Side-chain swaps in a minibinder against a Campylobacter SGNH/GDSL hydrolase

The site on this Campylobacter SGNH/GDSL hydrolase family protein poses a problem of mixed chemistry. Aliphatic and aromatic side chains lie among glutamines and charged residues, so a binder must cover the greasy surface without leaving polar groups buried and unpaired. The starting design is a 79-residue minibinder that meets the site with two helices. All structures and binding outcomes here are computed predictions, and none is an experimental measurement.

Target sequence: MINKNIVLLGESHFAFKNGITQGILDTGCNCFNLSLGGTPSLQNLYELVRNKKLLKNADLIITGSNTHDIAQYNSLDLFPKSYQVINWLYKELYFLKKKIICFIAPTPQKWLNENCVKYINTLHKKLAARYGFNIIDMNEKHLKSLYKLIQRDEAHDFDFIYERAWKKYSKQY

Starting design: MDKKEEKLFIKFMDKLNKIMDKFYDKGADVFIEIMEEGGKDAEEKIEKFKIDFHKKKQKIYNKEILKFLDELNKLRKKE

A model of the two together, with the target as the first chain:
């Protein structure tokens, strides 16, 4: 897709410098990364609303937030709220009238409730299908090896802590 | 998105992002303290810090999201 505009609406999986953004640049496409690490689907909706002009000019939008949605909606009583928010995002994506790819990241296992993992990943896939979006599910067997080559970090929140800490420490000198 | 809903949502997200910025800043202070203290148990303290930070982050998000969704639902009922 030479000279196409691709917009990323995601979290830390899209923020890695040697990840999907560089792969897109290597194809000769323009990449506009609106992703913010450590954030759930609400942040993607926020960036959508703030950047409507950019998104309306996109040739492709790639979005993903399942891992931090799982972390955010971490008990069964929050599932109705998760539906309300995630469906709101998908509805707004639908109204852009663009090609949408929904990226379903592999889920780290140790601190996430498995019922929440199943619910949220299924919800994202069902909503993508409902609105006619394409799905790339990295939990599929033939894609897992590719994901391991792209990314290794379980807890991306701490990259931002480390960055802030280095800035504070360096200002002391 | 309805213009009234958009305004409410942007205001909410601006507030939430300010809260989270302060929270991450305080997290960096705690991380610096652990690294400056050092010692043989520093790695264990960092792991405990990561767990505690993640739990506190989730609590802040849940509190603010529930407040916002209540306000959003009230706005939608006034149609």
């Amino acid at each position: 897709m030479i000279n196409k505009n691709i917009v990323l609406l995601g979290e830390s999986h899209f923020a890695f410098k040697n990840g999907i953004t560089q792969g897109i640049l290597d194809t000769g496409c323009n990449c506009f990364n609106l992703s913010l690490g450590g954030t759930p689907s609400l942040q993607n909706l926020y960036e959508l609303v703030r950047n409507k002009k950019l998104l309306k000019n996109a040739d492709l939008i790639i979005t993903g937030s399942n891992t931090h949605d799982i972390a955010q909606y971490n008990s069964l009583d929050l599932f109705p709220k998760s539906y309300q928010v995630i469906n709101w995002l998908y509805k707004e994506l639908y109204f852009l009238k663009k090609k949408i790819i929904c990226f379903i990241a592999p889920t780290p296992q140790k601190w996430l409730n498995e019922n929440c993992v199943k619910y949220i990943n299924t919800l994202h896939k069902k909503l993508a299908a409902r609105y006619g979006f394409n799905i790339i599910d990295m939990n599929e067997k033939h894609l897992k090896s590719l994901y391991k080559l792209i990314q290794r970090d379980e807890a991306h929140d701490f990259d931002f802590i480390y960055e802030r800490a280095w800035k504070k420490y360096s200002k002391q000198y | 998105m309805d213009k009234k809903e958009e305004k409410l949502f942007i205001k909410f997200m601006d507030k939430l992002n300010k809260i989270m910025d302060k929270f991450y800043d305080k997290g960096a202070d705690v991380f610096i303290e652990i690294m400056e203290e050092g010692g043989k148990d520093a790695e264990e303290k960092i792991e405990k810090f990561k767990i505690d930070f993640h739990k506190k982050k989730q609590k802040i998000y849940n509190k603010e999201i529930l407040k916002f969704l209540d306000e959003l639902n009230k706005l939608r009922k006034k149609e």

Each mutant is made from the best design so far, called the parent, and is compared with it. Every swap is in the binder.

(1) The predicted consequence of Y24->K is essentially preserved binding. In helix 1, the binder's Y24 hydrogen-bonds to the target's D157 and lies against F160, I161 and R164. Lysine keeps only F160 and R164, while the binder's F53 picks up contact with F160. The long lysine stem may stand in for part of the ring, and the bond to D157 appears dispensable. The parent is retained.

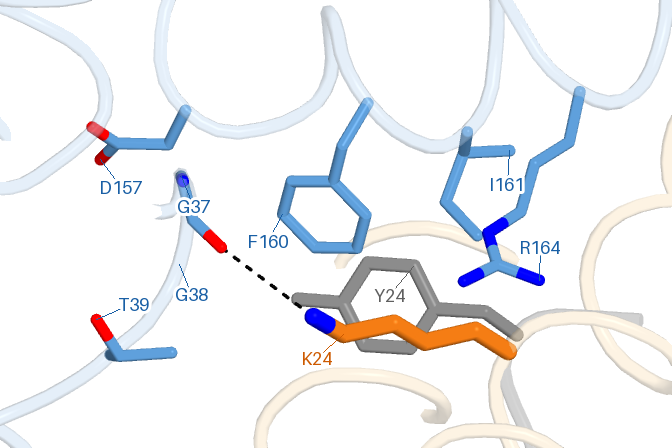
Y24->K near the target's D157, F160, I161 and R164, with the old side chain in gray, the new one in orange and target residues in blue. These views use one predicted model apiece and draw its polar contacts as dashes; only those that persist from model to model count as bonds in the text.

(2) Once N17->Y and F53->V are in the sequence, affinity is expected to be lower. In helix 1, N17 only grazes the target's Q43 and Y46, whereas tyrosine hydrogen-bonds to Q43 and rests against Y46. In helix 2, F53 covers the target's F158 and I161, but the smaller valine meets D157 and I161. The binder's F31 also shifts from I161 to F158. Losing a ring from this hydrophobic patch may outweigh the new contacts, though neither swap is tested alone. Both are dropped.

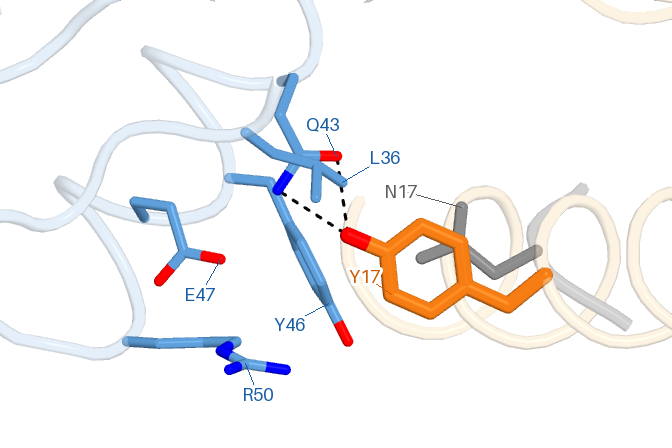
N17->Y beside the target's L36, Q43, Y46 and R50.

(3) If the binder undergoes N17->H, its complex with the target is predicted to form more readily. Histidine hydrogen-bonds to the target's Q43 and lies against Y46, both of which asparagine scarcely reaches. Fuller contact here plausibly outweighs the loss of two others, from binder F12 to target L42 and from binder Y24 to target I161. Tyrosine engages the same partners in mutant 2, so that setback may stem from its greater bulk or from V53. This mutant becomes the parent.

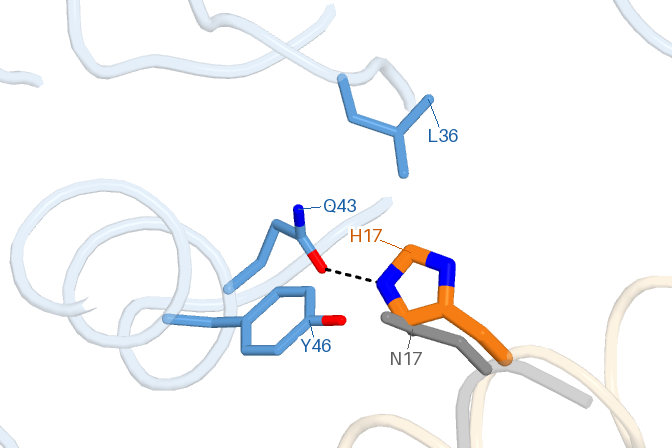
N17->H beside the target's L36, Q43 and Y46.

(4) The F31->Y mutant should, by computation, bind the target more tightly than the parent. Either ring at this helix 1 position sits against the target's I161, Y162 and A165, and the added hydroxyl finds no hydrogen-bond partner on the target. Elsewhere, binder Y61 gains contact with target T39, and binder N62 loses its hydrogen bond to target Q72. These changes offer no clear explanation for the gain. Y31 is carried forward.

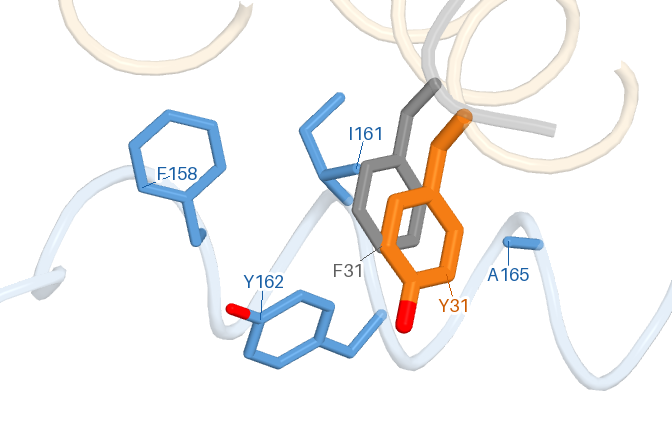
F31->Y among the target's F158, I161, Y162 and A165.

(5) The modelled consequence of I10->L is weakened binding. Both isomers touch the target's Y46 and V49 from helix 1, but the mutant loses contacts between binder Y61 and target T39 and between binder F68 and target L42. Moving the side-chain branch may subtly alter how the helices sit, although the local contacts do not show why. I10 stays.

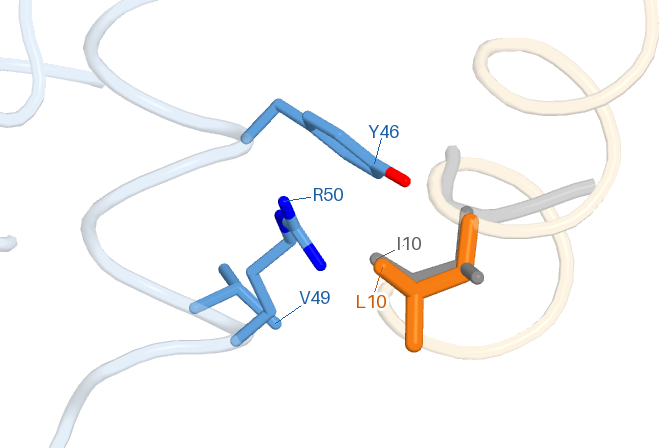
I10->L next to the target's Y46, V49 and R50.

(6) With Y61->S and N62->L in the sequence, predicted affinity is higher. In helix 2, Y61 lies against the target's T39 and P40, and N62 against Q72. Serine gives up the ring's contacts and hydrogen-bonds to Q72, while leucine reaches the target's Y73 and L78. The binder's F12 also regains target L42, and its H54 trades a hydrogen bond to target D157 for contact with F158. A small polar group facing an amide, beside a leucine facing hydrophobic residues, is a plausible match, but the credit cannot be divided. Both swaps enter the parent.

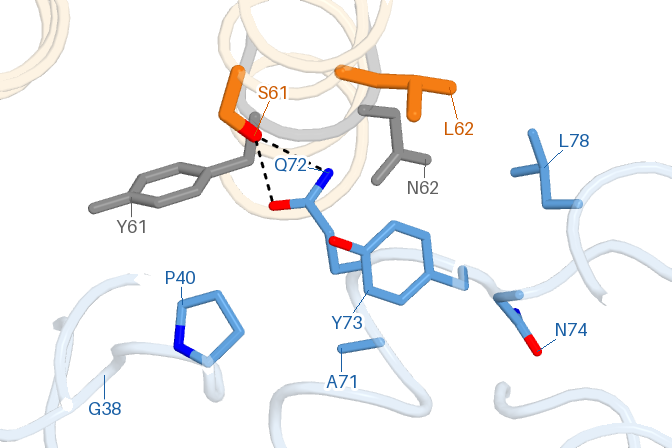
Y61->S and N62->L near the target's P40, Q72, Y73 and L78.

(7) If the binder undergoes A28->M and Q58->Y, the complex is expected to form more readily. In helix 1, A28 touches the target's R164, A165 and K168, whereas methionine contacts I161 instead. In helix 2, Q58 engages only the target's Q72. Tyrosine keeps a backbone hydrogen bond to Q72, adds a hydrogen bond to H68 and lies against A71, Q72 and W111. The binder's K55 also reaches W111, while its D29 loses a salt bridge to target K168. A hydroxyl-tipped ring seems well suited to this partly aromatic, partly polar spot, though methionine may contribute too. Both swaps are kept.

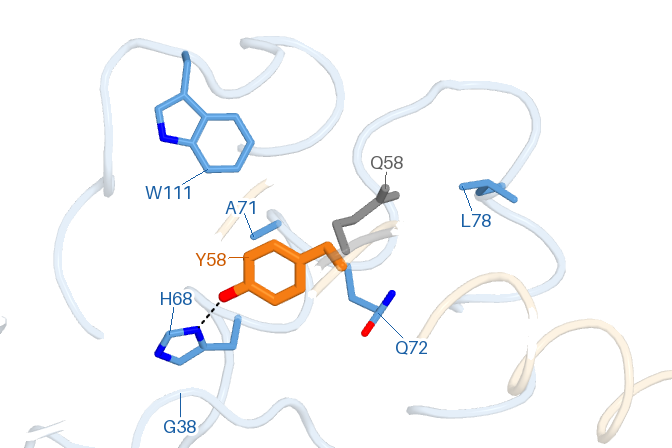
Q58->Y among the target's H68, A71, Q72 and W111.

(8) The mutant with E6->K and I46->V is predicted to bind about as well as the parent. In helix 1, E6 touches the target's V49 and forms a salt bridge with K52. Lysine keeps the first contact and loses the second. Binder position 46, in helix 2, has no lasting target contact with either side chain. The salt bridge seems to add little, perhaps because water competes for both charges. Neither swap is adopted.

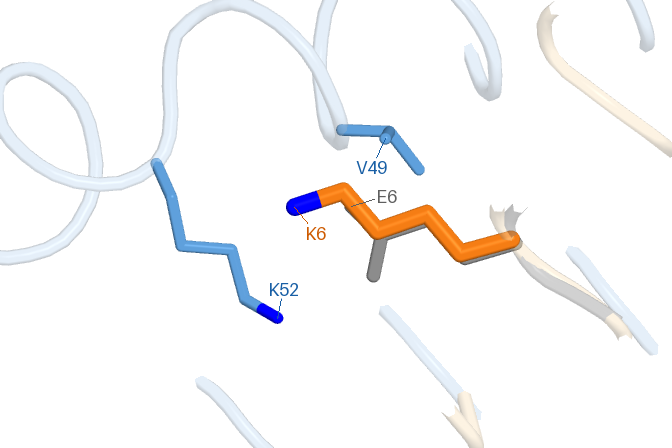
E6->K beside the target's V49 and K52.

(9) The computed consequence of F9->Y with G27->V is weakened binding. In helix 1, F9 nestles among the target's L42, L45, Y46, V49 and W88. Tyrosine hydrogen-bonds to the backbone of L42 and Y46 but loses V49. Binder position 27 only brushes the target's I161 as either glycine or valine. A hydroxyl may be costly to bury in so greasy a pocket, but the valine could also be responsible. The parent stands.

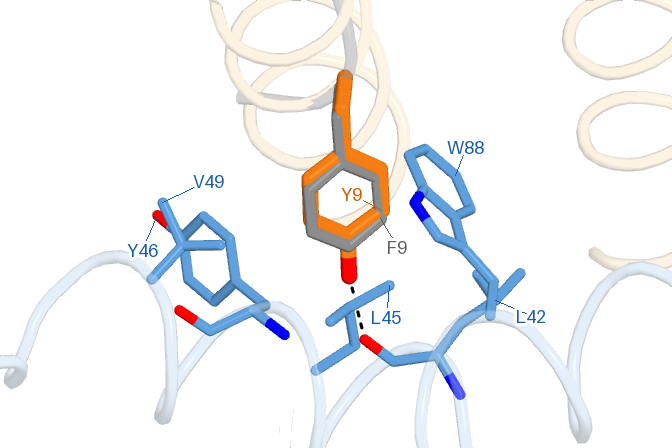
F9->Y among the target's L42, L45, Y46, V49 and W88.

(10) Once F12->Y is in the sequence, modelled affinity is about unchanged. F12, in helix 1, touches only the target's L42, and tyrosine makes no persistent target contact. This ring therefore appears peripheral, perhaps because other binder residues also cover L42. The swap is set aside.

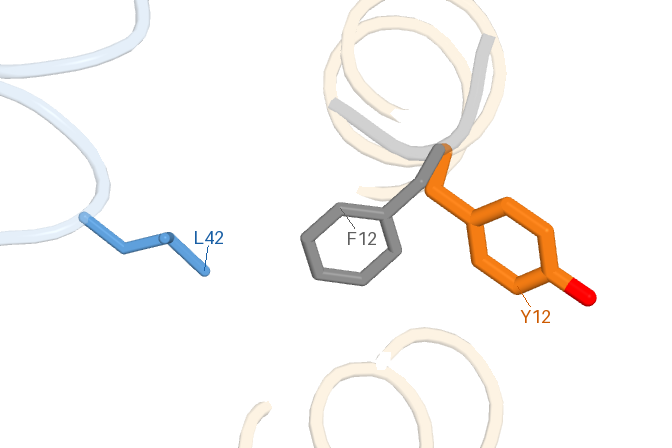
F12->Y near the target's L42.

(11) If the binder undergoes F9->H and R76->F, the complex is predicted to form less readily. Histidine keeps the target's L42, L45, Y46 and W88 and hydrogen-bonds to the Y46 backbone but, like tyrosine, loses V49. In helix 2, R76 skims the target's Q84 and W88, and phenylalanine skims only Q84. The parallel with mutant 9 suggests that the pocket disfavors polar rings, although a second swap again clouds the comparison. Both swaps are discarded.

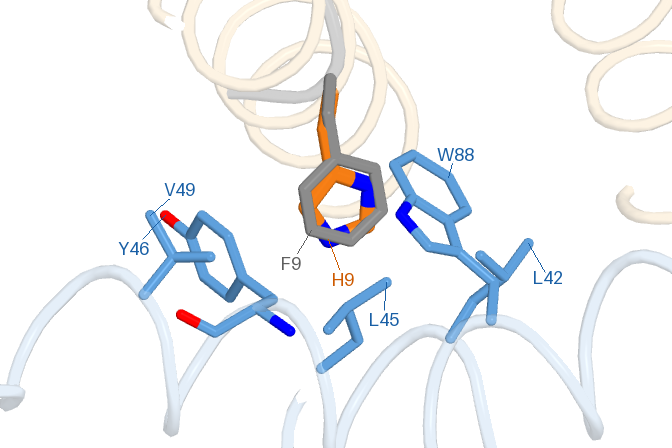
F9->H among the target's L42, L45, Y46, V49 and W88.

(12) The H17->I mutant is expected to bind about as well as the parent. Isoleucine cannot form histidine's hydrogen bond to the target's Q43, but it still rests against Y46. This suggests that the benefit in mutant 3 comes more from covering Y46 than from that bond. H17 remains.

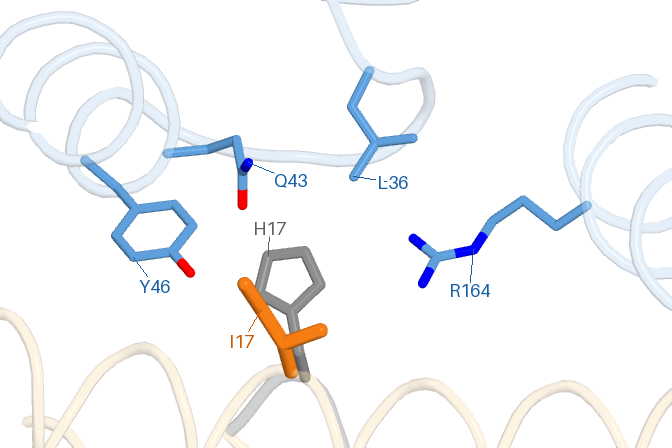
H17->I beside the target's L36, Q43 and Y46.

(13) The predicted consequence of D21->N is largely preserved binding. In helix 1, D21 forms a salt bridge with the target's R164, whereas the similarly shaped but neutral asparagine holds no regular target contact. As in mutant 8, an ion pair appears expendable. The parent keeps D21.

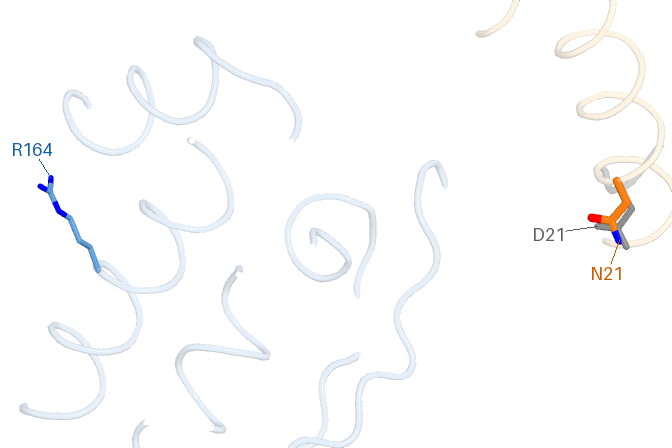
D21->N near the target's R164.

(14) With L69->F in the sequence, computed affinity stays about the same. In helix 2, L69 lies against the target's K81 and V85, and phenylalanine extends this to Q84 and W88. However, the binder's N73 loses its hydrogen bond to Q84, and its I10 loses contact with target Y46. The gains and losses may cancel. L69 is retained.

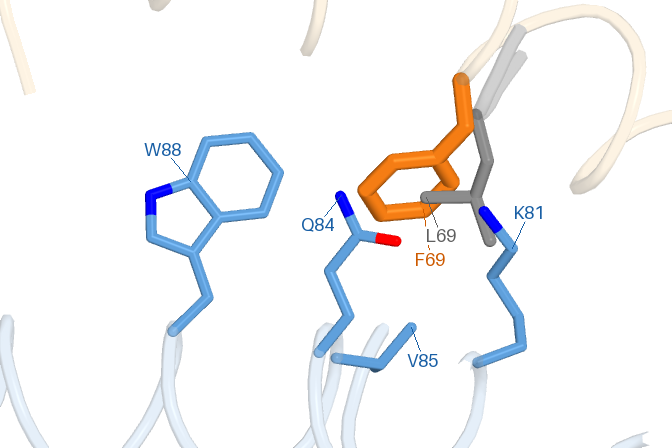
L69->F against the target's K81, Q84, V85 and W88.

(15) If the binder undergoes F9->L, the complex is predicted to form about as readily. Leucine keeps the target's L42, L45 and V49 but no longer reaches Y46 or W88. Unlike tyrosine and histidine, it is wholly nonpolar and retains V49, so these features may matter more than an aromatic ring. The parent is unchanged.

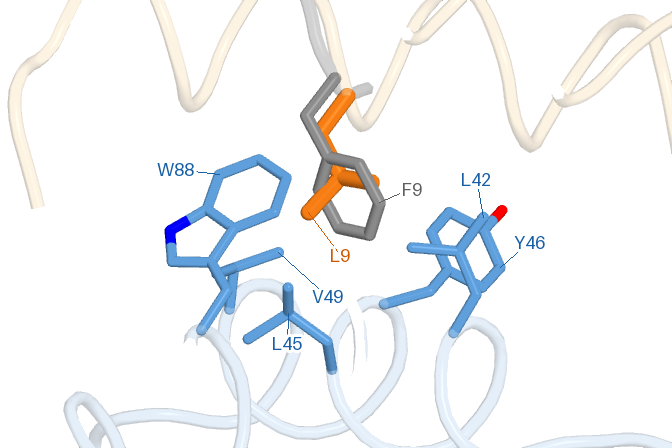
F9->L among the target's L42, L45, Y46, V49 and W88.

The best design overall is mutant 7, which carries N17->H, A28->M, F31->Y, Q58->Y, Y61->S and N62->L. Its predicted binding is far better than that of the starting design, and its interface is modelled with confidence.

Final design: MDKKEEKLFIKFMDKLHKIMDKFYDKGMDVYIEIMEEGGKDAEEKIEKFKIDFHKKKYKISLKEILKFLDELNKLRKKE

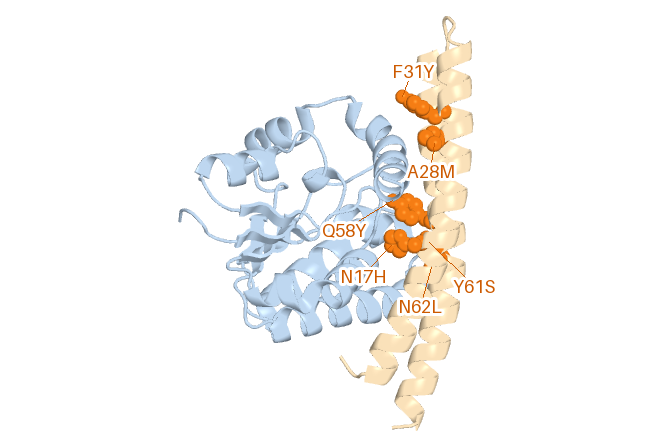
The whole final complex, with the target in pale blue, the binder in pale orange and the side chains that differ from the start as orange spheres.

Along helix 1, the predictions favor nonpolar cover for the target's L42, L45, Y46, V49 and W88. They support phenylalanine or leucine at binder position 9, isoleucine over leucine at 10, and histidine or isoleucine at 17 to reach Y46. Near the target's F158 and I161, they favor tyrosine at binder position 31, for unclear reasons, and methionine at 28 as part of a pair with Y58.

Along helix 2, the favored arrangement is tyrosine at 58 against the target's H68 and W111, a small hydrogen-bonding residue at 61 facing Q72, and leucine at 62 against Y73 and L78. Each of these is supported only by a paired swap.

The predictions argue against polar rings at binder position 9 and against shrinking F53, again on paired evidence. They are largely indifferent to the swaps tried at 12, 24 and 69, and to the salt bridges with the target's K52 and R164. Overall, they favor well-fitted nonpolar contact, and an added hydrogen bond does not reliably improve a design.